# Reshaping a nanobody against a YabP/YqfC sporulation protein

Our target is a YabP/YqfC family sporulation protein from Oscillospiraceae, or possibly one domain of it: MKRKIKQKIKETLAFPAEVIMDSPKIVLEANYNVWIENYIGIIEYSDKEVKVNTADFIVKITGESLLMDFVTNEDLSISGKITSVVYE

Our starting binder is a nanobody of 116 residues: QVQLQESGGGLVQAGGSLRLSCVASGRTFGLDQYVWFRQAPGKERKFVAAIVNGSPVYAESVKGRFTISRDNAKNTVHLQMNSLKPEDTAVYYCHSHDKSLGEEYWGKGTQVTVSS

The two are predicted to dock like this:
Amino acid sequence: MKRKIKQKIKETLAFPAEVIMDSPKIVLEANYNVWIENYIGIIEYSDKEVKVNTADFIVKITGESLLMDFVTNEDLSISGKITSVVYE
Amino acid sequence: QVQLQESGGGLVQAGGSLRLSCVASGRTFGLDQYVWFRQAPGKERKFVAAIVNGSPVYAESVKGRFTISRDNAKNTVHLQMNSLKPEDTAVYYCHSHDKSLGEEYWGKGTQVTVSS
């Protein structure tokens, strides 16, 4: 809902899309969980690597035993043994 | 033990549709995640779609064309594939994970071939 309303405002006001798009919020919980708010989509998902597209960059999560343990249209959580989180 | 069996693959013309099914049998209680992967010849296995506690999520390459759903009464997960393209040609695998036991299960795969 929040994302839809902001998109409609951007289209009505003729602002450049990148100015109004929601930036992701990324929360690391030690090395066992990554929460991502306002993701666009999943580029890659495996037990060793997850790539998540966002408005600002790709979030690349590397580790072992990675899995999505929570997902909605706007937010997701990756759990496992996380070794790196890189913005690309 | 859990066993996963895919079905519904075949040959279809570009623009066509197929519906894949994955039937889970055995000790299926507690399986809360089902994932479809696909593997084209000579390439790595790639994520297609998942249903996690009833919530679907899709790879960007299939979003809007594919729909994943789960029929809990039949322990079956479906992948409705519309507007198929030749690049969707692959063996499609059903996968599930039991988080509490740390066990993962794979089906044997079903071939999807999309001709132009």
């Amino acid at each position: 809902m929040k994302r839809k309303i902001k998109q409609k405002i951007k289209e009505t006001l003729a602002f450049p899309a990148e100015v109004i798009m929601d930036s992701p919020k990324i929360v690391l919980e030690a090395n066992y969980n990554v929460w991502i708010e306002n993701y666009i989509g999943i580029i890659e998902y495996s037990d060793k690597e997850v790539k998540v597209n966002t408005a600002d960059f790709i979030v690349k999560i590397t580790g072992e035993s990675l899995l999505m343990d929570f997902v909605t249209n706007e937010d997701l959580s990756i759990s496992g043994k996380i070794t790196s989180v890189v913005y690309e | 033990q859990v066993q996963l069996q895919e079905s519904g693959g075949g040959l279809v013309q570009a623009g066509g549709s197929l519906r894949l099914s994955c039937v889970a049998s055995g000790r299926t209680f507690g399986l809360d995640q089902y994932v479809w992967f696909r593997q084209a010849p000579g390439k790595e296995r790639k994520f297609v779609a998942a249903i996690v506690n009833g919530s679907p999520v899709y790879a960007e390459s299939v979003k809007g064309r594919f729909t994943i759903s789960r029929d809990n009464a039949k322990n079956t997960v479906h992948l409705q594939m519309n507007s198929l393209k030749p690049e969707d040609t692959a063996v499609y695998y059903c996968h599930s994970h039991d988080k509490s036991l740390g066990e993962e299960y794979w089906g044997k795969g079903t071939q999807v071939t999309v001709s132009s």

Every structure and outcome here comes from a predictive model, and real binding may behave differently. Residues are numbered straight along each chain, with no antibody numbering scheme.

The site is mostly beta strand. It takes in the target's Y39 through Y45, its N53, and a second stretch from L67 through T72, with Y39 and T72 lying in loops.

The nanobody's framework meets the first stretch. Its K46 forms a salt bridge with target E44, its E60 and K63 hydrogen bond to the target's backbone, and its F37 and F47 join V35 of CDR1 around target Y45. The loops cover the second stretch. Q33 of CDR1 hydrogen bonds to the backbone of target M68, while V52, S55 and V57 of CDR2 gather around target V71. From CDR3, H97 rests on target L67 and K99 pairs with target D69.

We compare each mutant with the working design, meaning the best one so far. Every swap is in the nanobody.

## N53V

We begin with N53V in CDR2, and the mutant scores far below the starting design. The binder's asparagine only grazes target D69, yet with valine the model cannot place the nanobody reliably. So slight a contact does not explain the loss. Perhaps a branched, hydrophobic residue suits this part of the loop poorly. We keep N53.

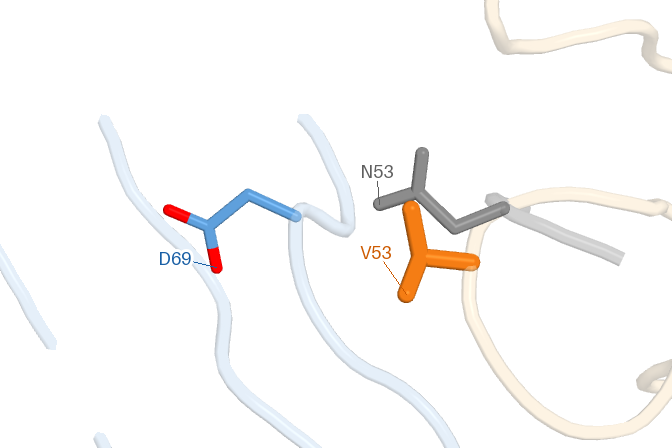
N53V near target D69, with the mutant laid onto the earlier pose, the old side chain in gray, the new one in orange and the target in blue. In every panel, a dashed line is a polar contact in that particular model; some don't hold up in repeat predictions, and the text doesn't count them.

## V57Y + Y58F

Next come two CDR2 neighbors, V57Y + Y58F, and predicted affinity falls sharply. V57 lies against target M68 and V71, whereas Y58 just brushes target I42. The mutant has no dependable pose. We might suspect crowding by the new ring at 57, but this pair alone cannot tell us which swap is responsible. We adopt neither.

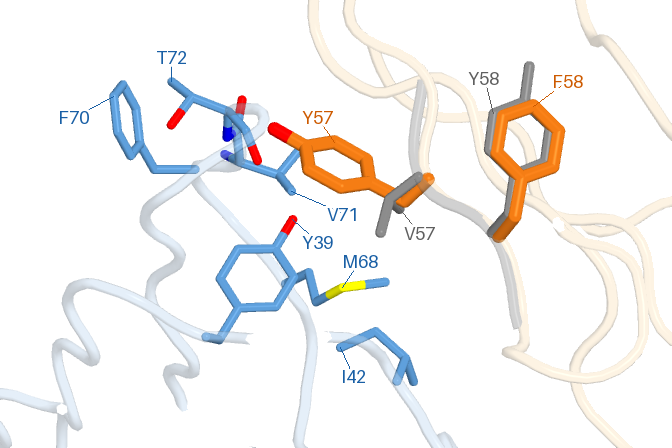
V57Y + Y58F laid onto the earlier pose, with target Y39, I42, M68, F70, V71 and T72.

## V52Y + V57W

With V52Y + V57W, the design scores well below the working one. Both valines touch target V71, with V52 also reaching D69 and V57 reaching M68. Once both become large aromatics, the docking is uncertain. The space around V71 may be too tight for them, though again the swaps are entangled. The valines stay.

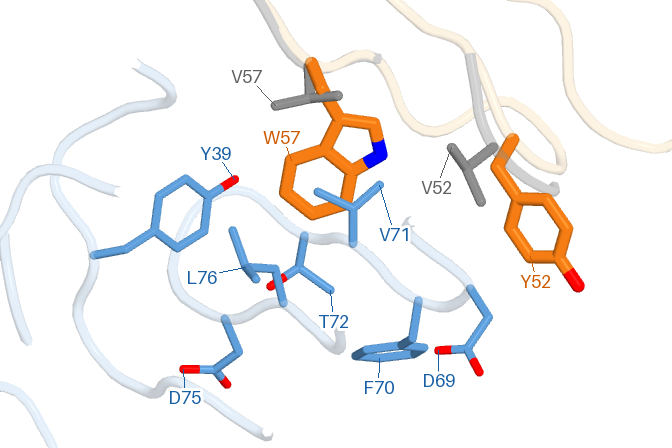
V52Y + V57W superimposed on the earlier pose, with target Y39, D69, F70, V71, T72, D75 and L76.

## V57F

V57F on its own brings a steep fall in predicted affinity. Valine's contacts with target M68 and V71 give way to a complex the model cannot settle. Phenylalanine is hydrophobic, like those partners, so size and shape are the likelier trouble. One ring here is enough to do the damage, and we set it aside.

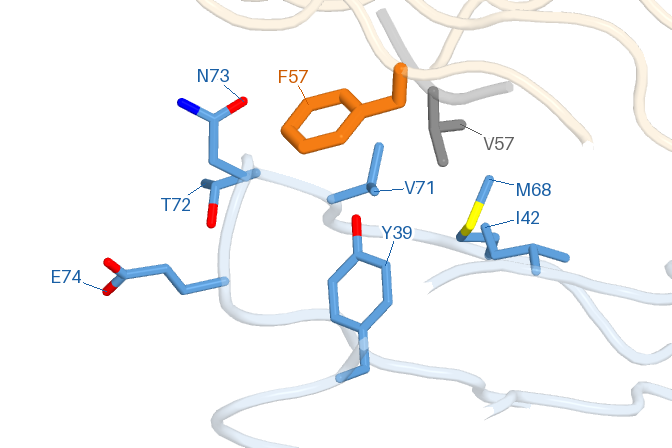
V57F among target Y39, I42, M68, V71, T72, N73 and E74.

## Y58F

Now take Y58F alone, which scores level with the working design. The ring skims target I42 with or without its hydroxyl, so that group seems to add little. This points to V57Y as the likely cause of the earlier pair's loss. With nothing gained, we keep Y58.

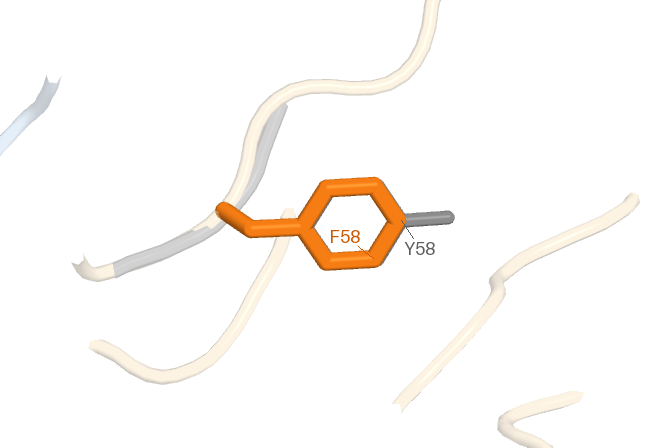
Y58F, with no target residue close enough to be drawn.

## N53R

Returning to position 53 with N53R, we find predicted affinity essentially unchanged. Arginine could in principle pair with target D69, but it stays as marginal a contact as asparagine. Elsewhere, binder Q33 loses its hydrogen bond to the backbone of target M68. Since a long polar residue is tolerated where valine is not, polarity or backbone preference may matter more than size here. N53 remains.

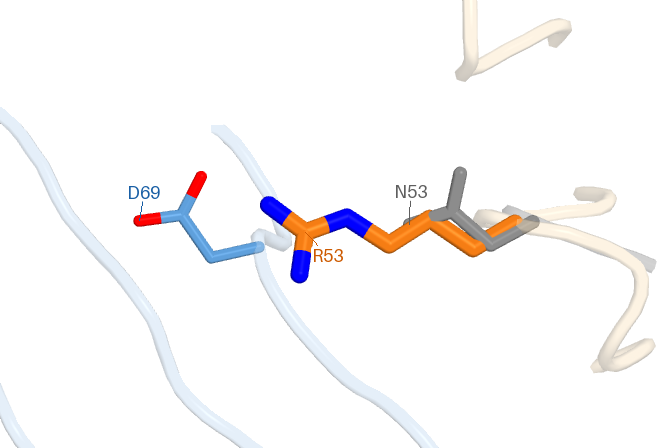
N53R beside target D69.

## V52F

The single swap V52F scores far below the working design. Valine fits against target D69 and V71, and phenylalanine leaves the nanobody without a trustworthy placement. So 52, like 57, appears to have no room for a ring, and either half of V52Y + V57W could have been harmful. We leave V52 alone.

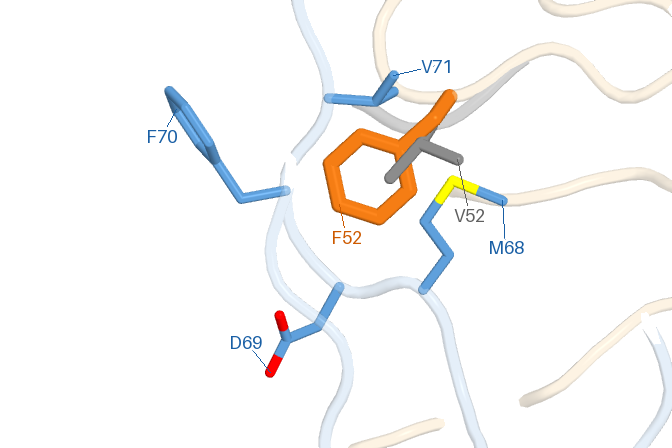
V52F with target M68, D69, F70 and V71.

## S55R

For S55R in CDR2, predicted affinity holds about steady. Serine touches target V71 and hydrogen bonds to its backbone. Arginine gives up that bond but lies along both V71 and T72.

Other contacts shift too. Binder V52 gains target M68, while binder V35 leaves target Y45, binder F47 leaves M68, and binder K63 loses its bond to the backbone of target I40. The changes seem to balance, and we stay with serine.

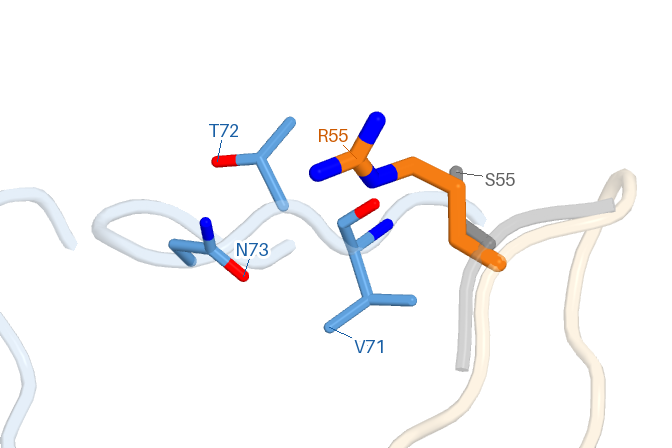
S55R next to target V71, T72 and N73.

## Q33H

Moving to CDR1, Q33H scores above the working design. Histidine preserves glutamine's hydrogen bond to the backbone of target M68 and adds a contact with target L67. Binder K99 now leans on L67 as well, although binder F47 loses target M68 and binder K63 loses its bond to target I40.

A plausible reading is that the imidazole does two jobs, offering a nitrogen to the strand's backbone and a flat surface to the leucine. This mutant becomes the working design.

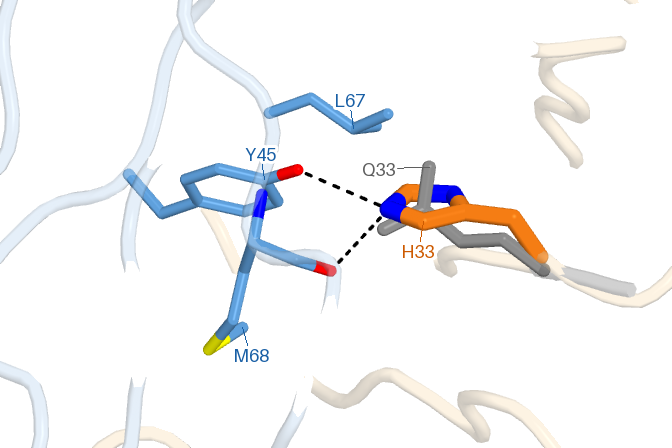
Q33H with target Y45, L67 and M68.

## S55T

On that background, S55T makes no real difference to predicted affinity. Threonine has a hydroxyl, yet it drops serine's bond to the backbone of target V71 and instead touches V71 and T72. Arginine makes the same trade, which suggests that this bond is replaceable. We carry on with S55.

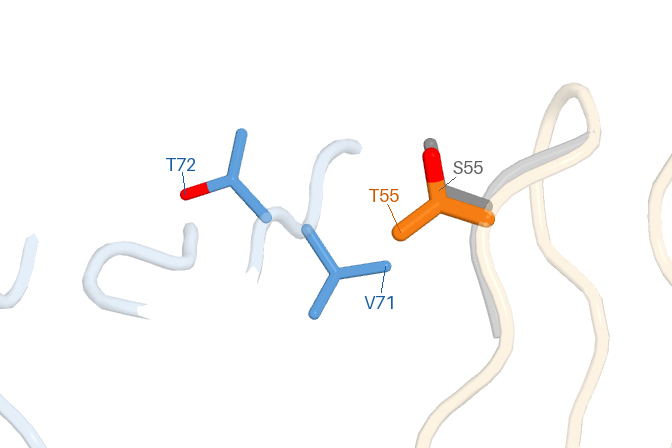
S55T against target V71 and T72.

## V52M

Predicted affinity falls a long way with V52M. In the current working design, V52 sits against target V71, and with methionine no convincing pose emerges. Even a flexible chain is rejected, so rings are not the only problem. The position may need a short side chain, or valine's branching close to the backbone. Valine is retained.

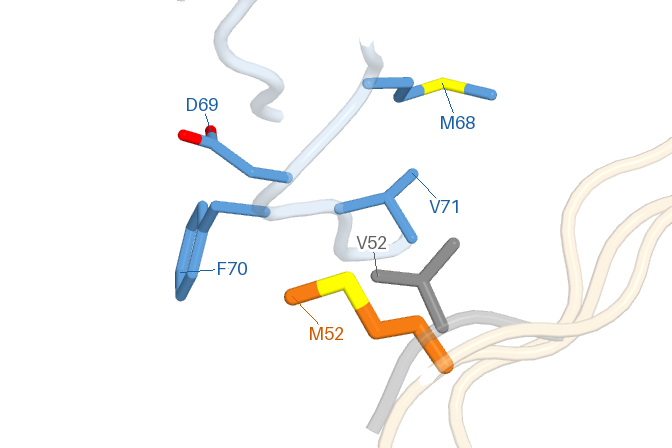
V52M laid onto the earlier pose, with target M68, D69, F70 and V71.

## V57A

With V57A, predicted affinity rises. Valine touches target M68 and V71, while alanine touches only V71. Notice that the design improves while losing a contact, so the contacts alone do not account for it. Given the aromatic results, we can infer that this spot is cramped and a methyl group lets the surfaces settle more comfortably. A57 joins H33 in the working design.

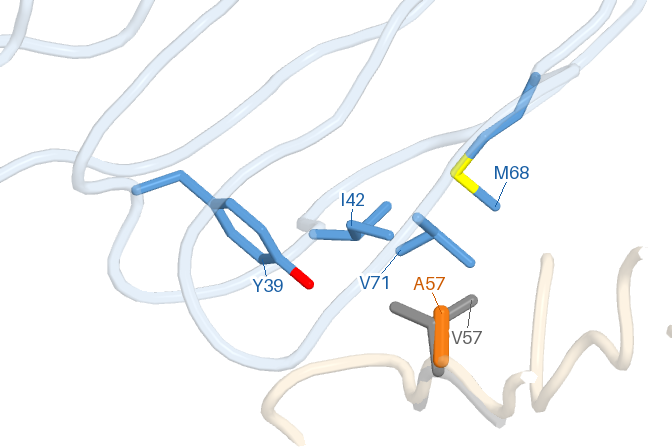
V57A among target Y39, I42, M68 and V71.

## H97W

In CDR3, H97W scores far below the working design. Histidine and tryptophan both rest on target L67, so the contacts offer no clear explanation. The larger indole may fit less well or disturb the loop, even though it looks like a natural partner for leucine. We keep H97.

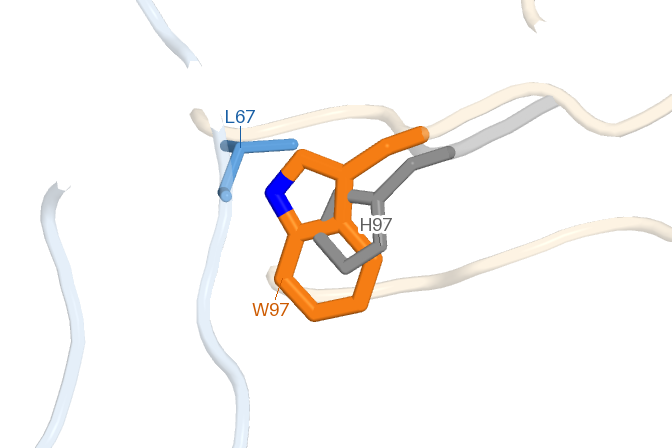
H97W beside target L67.

## P56R + A57G

The pair P56R + A57G sends predicted affinity down sharply. P56 has only a glancing contact with target V71, and A57 sits against it. After the swaps, the binding position is unresolved. Removing a proline and adding a glycine could both loosen CDR2, and glycine also lacks the methyl that meets V71. We cannot separate these effects, and both swaps are dropped.

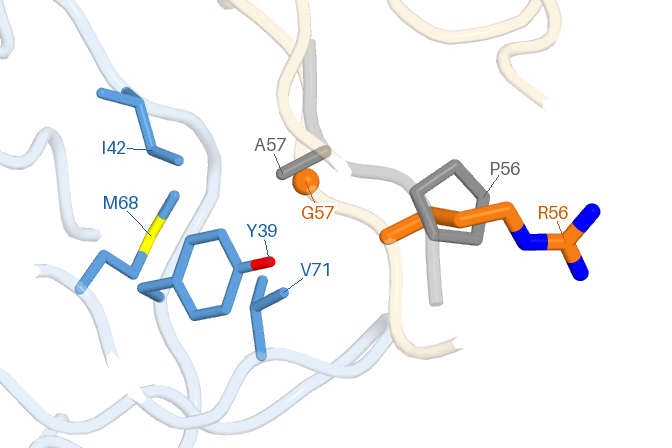
P56R + A57G with target Y39, I42, M68 and V71.

## A57I + K99Y

Combining A57I + K99Y gives a mutant that scores well below the working design. Isoleucine reaches target Y39, I42, M68 and V71, where alanine meets just V71. Tyrosine keeps lysine's contact with target L67 but loses the salt bridge to target D69.

Crowding at 57, the lost charge at 99, or both could be responsible. Either way, a broader set of contacts does not ensure a better design, and neither swap goes forward.

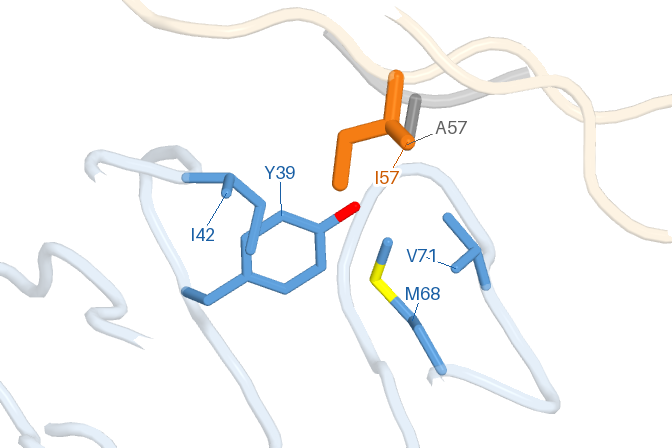
A57I with target Y39, I42, M68 and V71.

## A50L + K99R

A50L + K99R scores above the working design. In CDR2, A50 hardly reaches target M68, whereas leucine spans M68 and Y45, plausibly filling a hydrophobic gap. In CDR3, arginine stays on target L67 and exchanges the salt bridge with target D69 for a hydrogen bond to that residue's backbone.

Around target Y45, binder F37 regains contact, while binder H33 loses a contact and a hydrogen bond that it has in the preceding design. For now the credit belongs to the pair, and both swaps enter the working design.

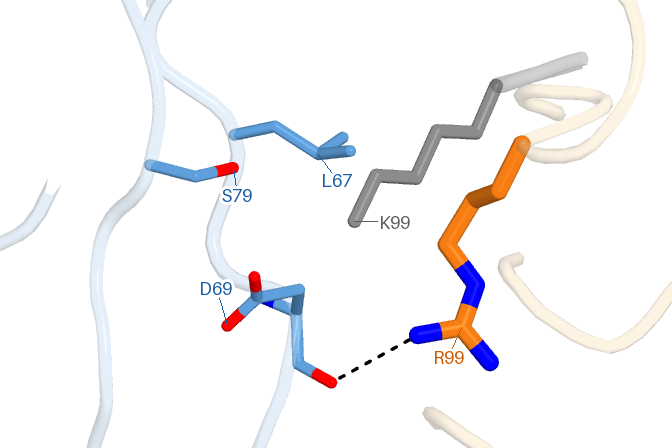
K99R with target L67, D69 and S79.

## R99K

Reverting one of them with R99K leaves predicted affinity about where it is. Lysine still touches target L67, but the backbone bond to target D69 disappears and the salt bridge does not return. Because L50 performs about equally with either residue, it probably supplies most of the previous gain. The working design keeps R99.

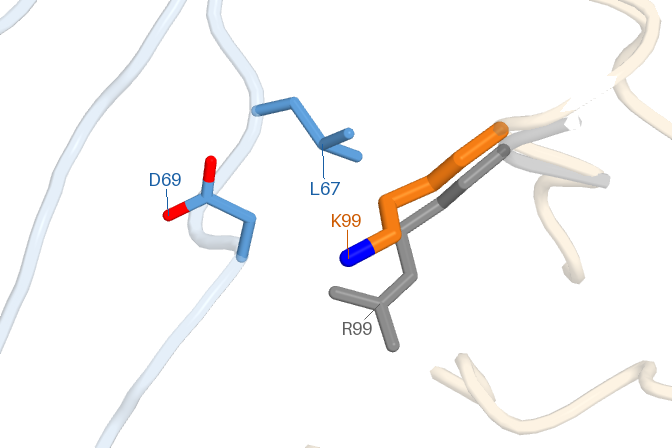
R99K near target L67 and D69.

## V52I

V52I scores on a par with the working design. Here valine contacts target D69, and isoleucine extends to M68 and V71 as well, with no evident benefit. Isoleucine shares valine's beta branching, which may be why it is tolerated where methionine and phenylalanine are not, although those are tested on earlier backgrounds. We keep V52.

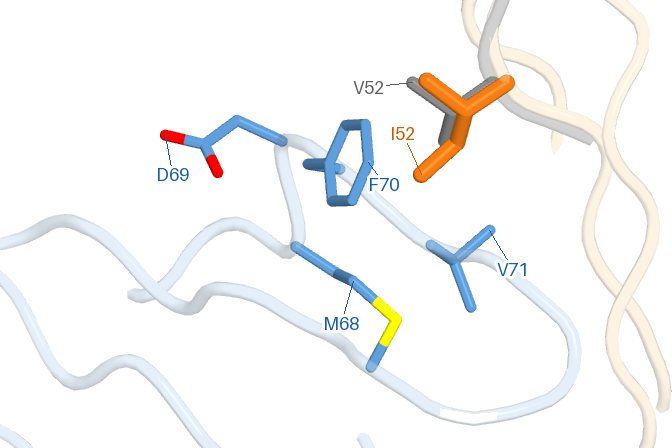
V52I with target M68, D69, F70 and V71.

## The resulting design

The best design carries Q33H + A50L + V57A + K99R: QVQLQESGGGLVQAGGSLRLSCVASGRTFGLDHYVWFRQAPGKERKFVALIVNGSPAYAESVKGRFTISRDNAKNTVHLQMNSLKPEDTAVYYCHSHDRSLGEEYWGKGTQVTVSS

It scores far above the starting nanobody, and its interface is predicted with confidence.

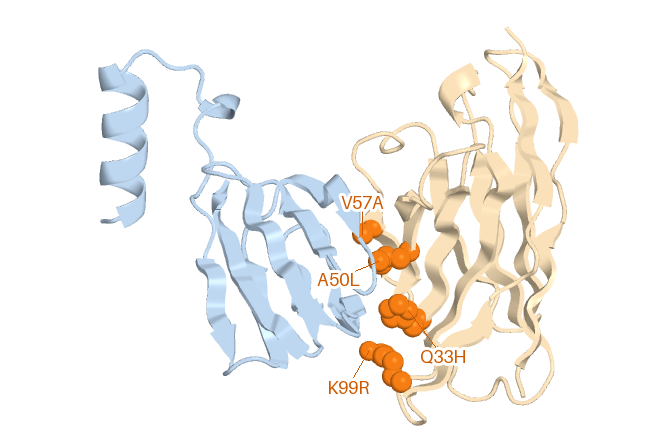
The whole final complex, with the target in pale blue, the binder in pale orange and the side chains that differ from the start as orange spheres.

## What this target wants from a binder

The predictions favor hydrophobic cover for target Y45, supplied by binder V35, F37, F47 and L50, with the leucine also reaching target M68. Beside that patch, binder K46 pairs with target E44, and binder E60 hydrogen bonds to target N53 and, backbone to backbone, to target I42. Of these binder positions only 50 is varied, so the others are supported by the modelled structure alone.

Around target L67, the predictions favor histidine at binder positions 33 and 97, with H33 also bonding to the backbone of target M68. Lysine and arginine serve about equally at 99. Near target D69 and V71, the preference is for compact residues: valine or isoleucine at binder position 52, and alanine at 57. Binder position 55 accepts serine, threonine or arginine, and 58 takes tyrosine or phenylalanine.

The predictions argue against aromatics at binder positions 52 and 57, methionine at 52, valine at 53 and tryptophan at 97. They also disfavor P56R + A57G and A57I + K99Y, though only as pairs. Overall, they favor added hydrophobic bulk between target Y45 and M68, and a compact fit beside target V71.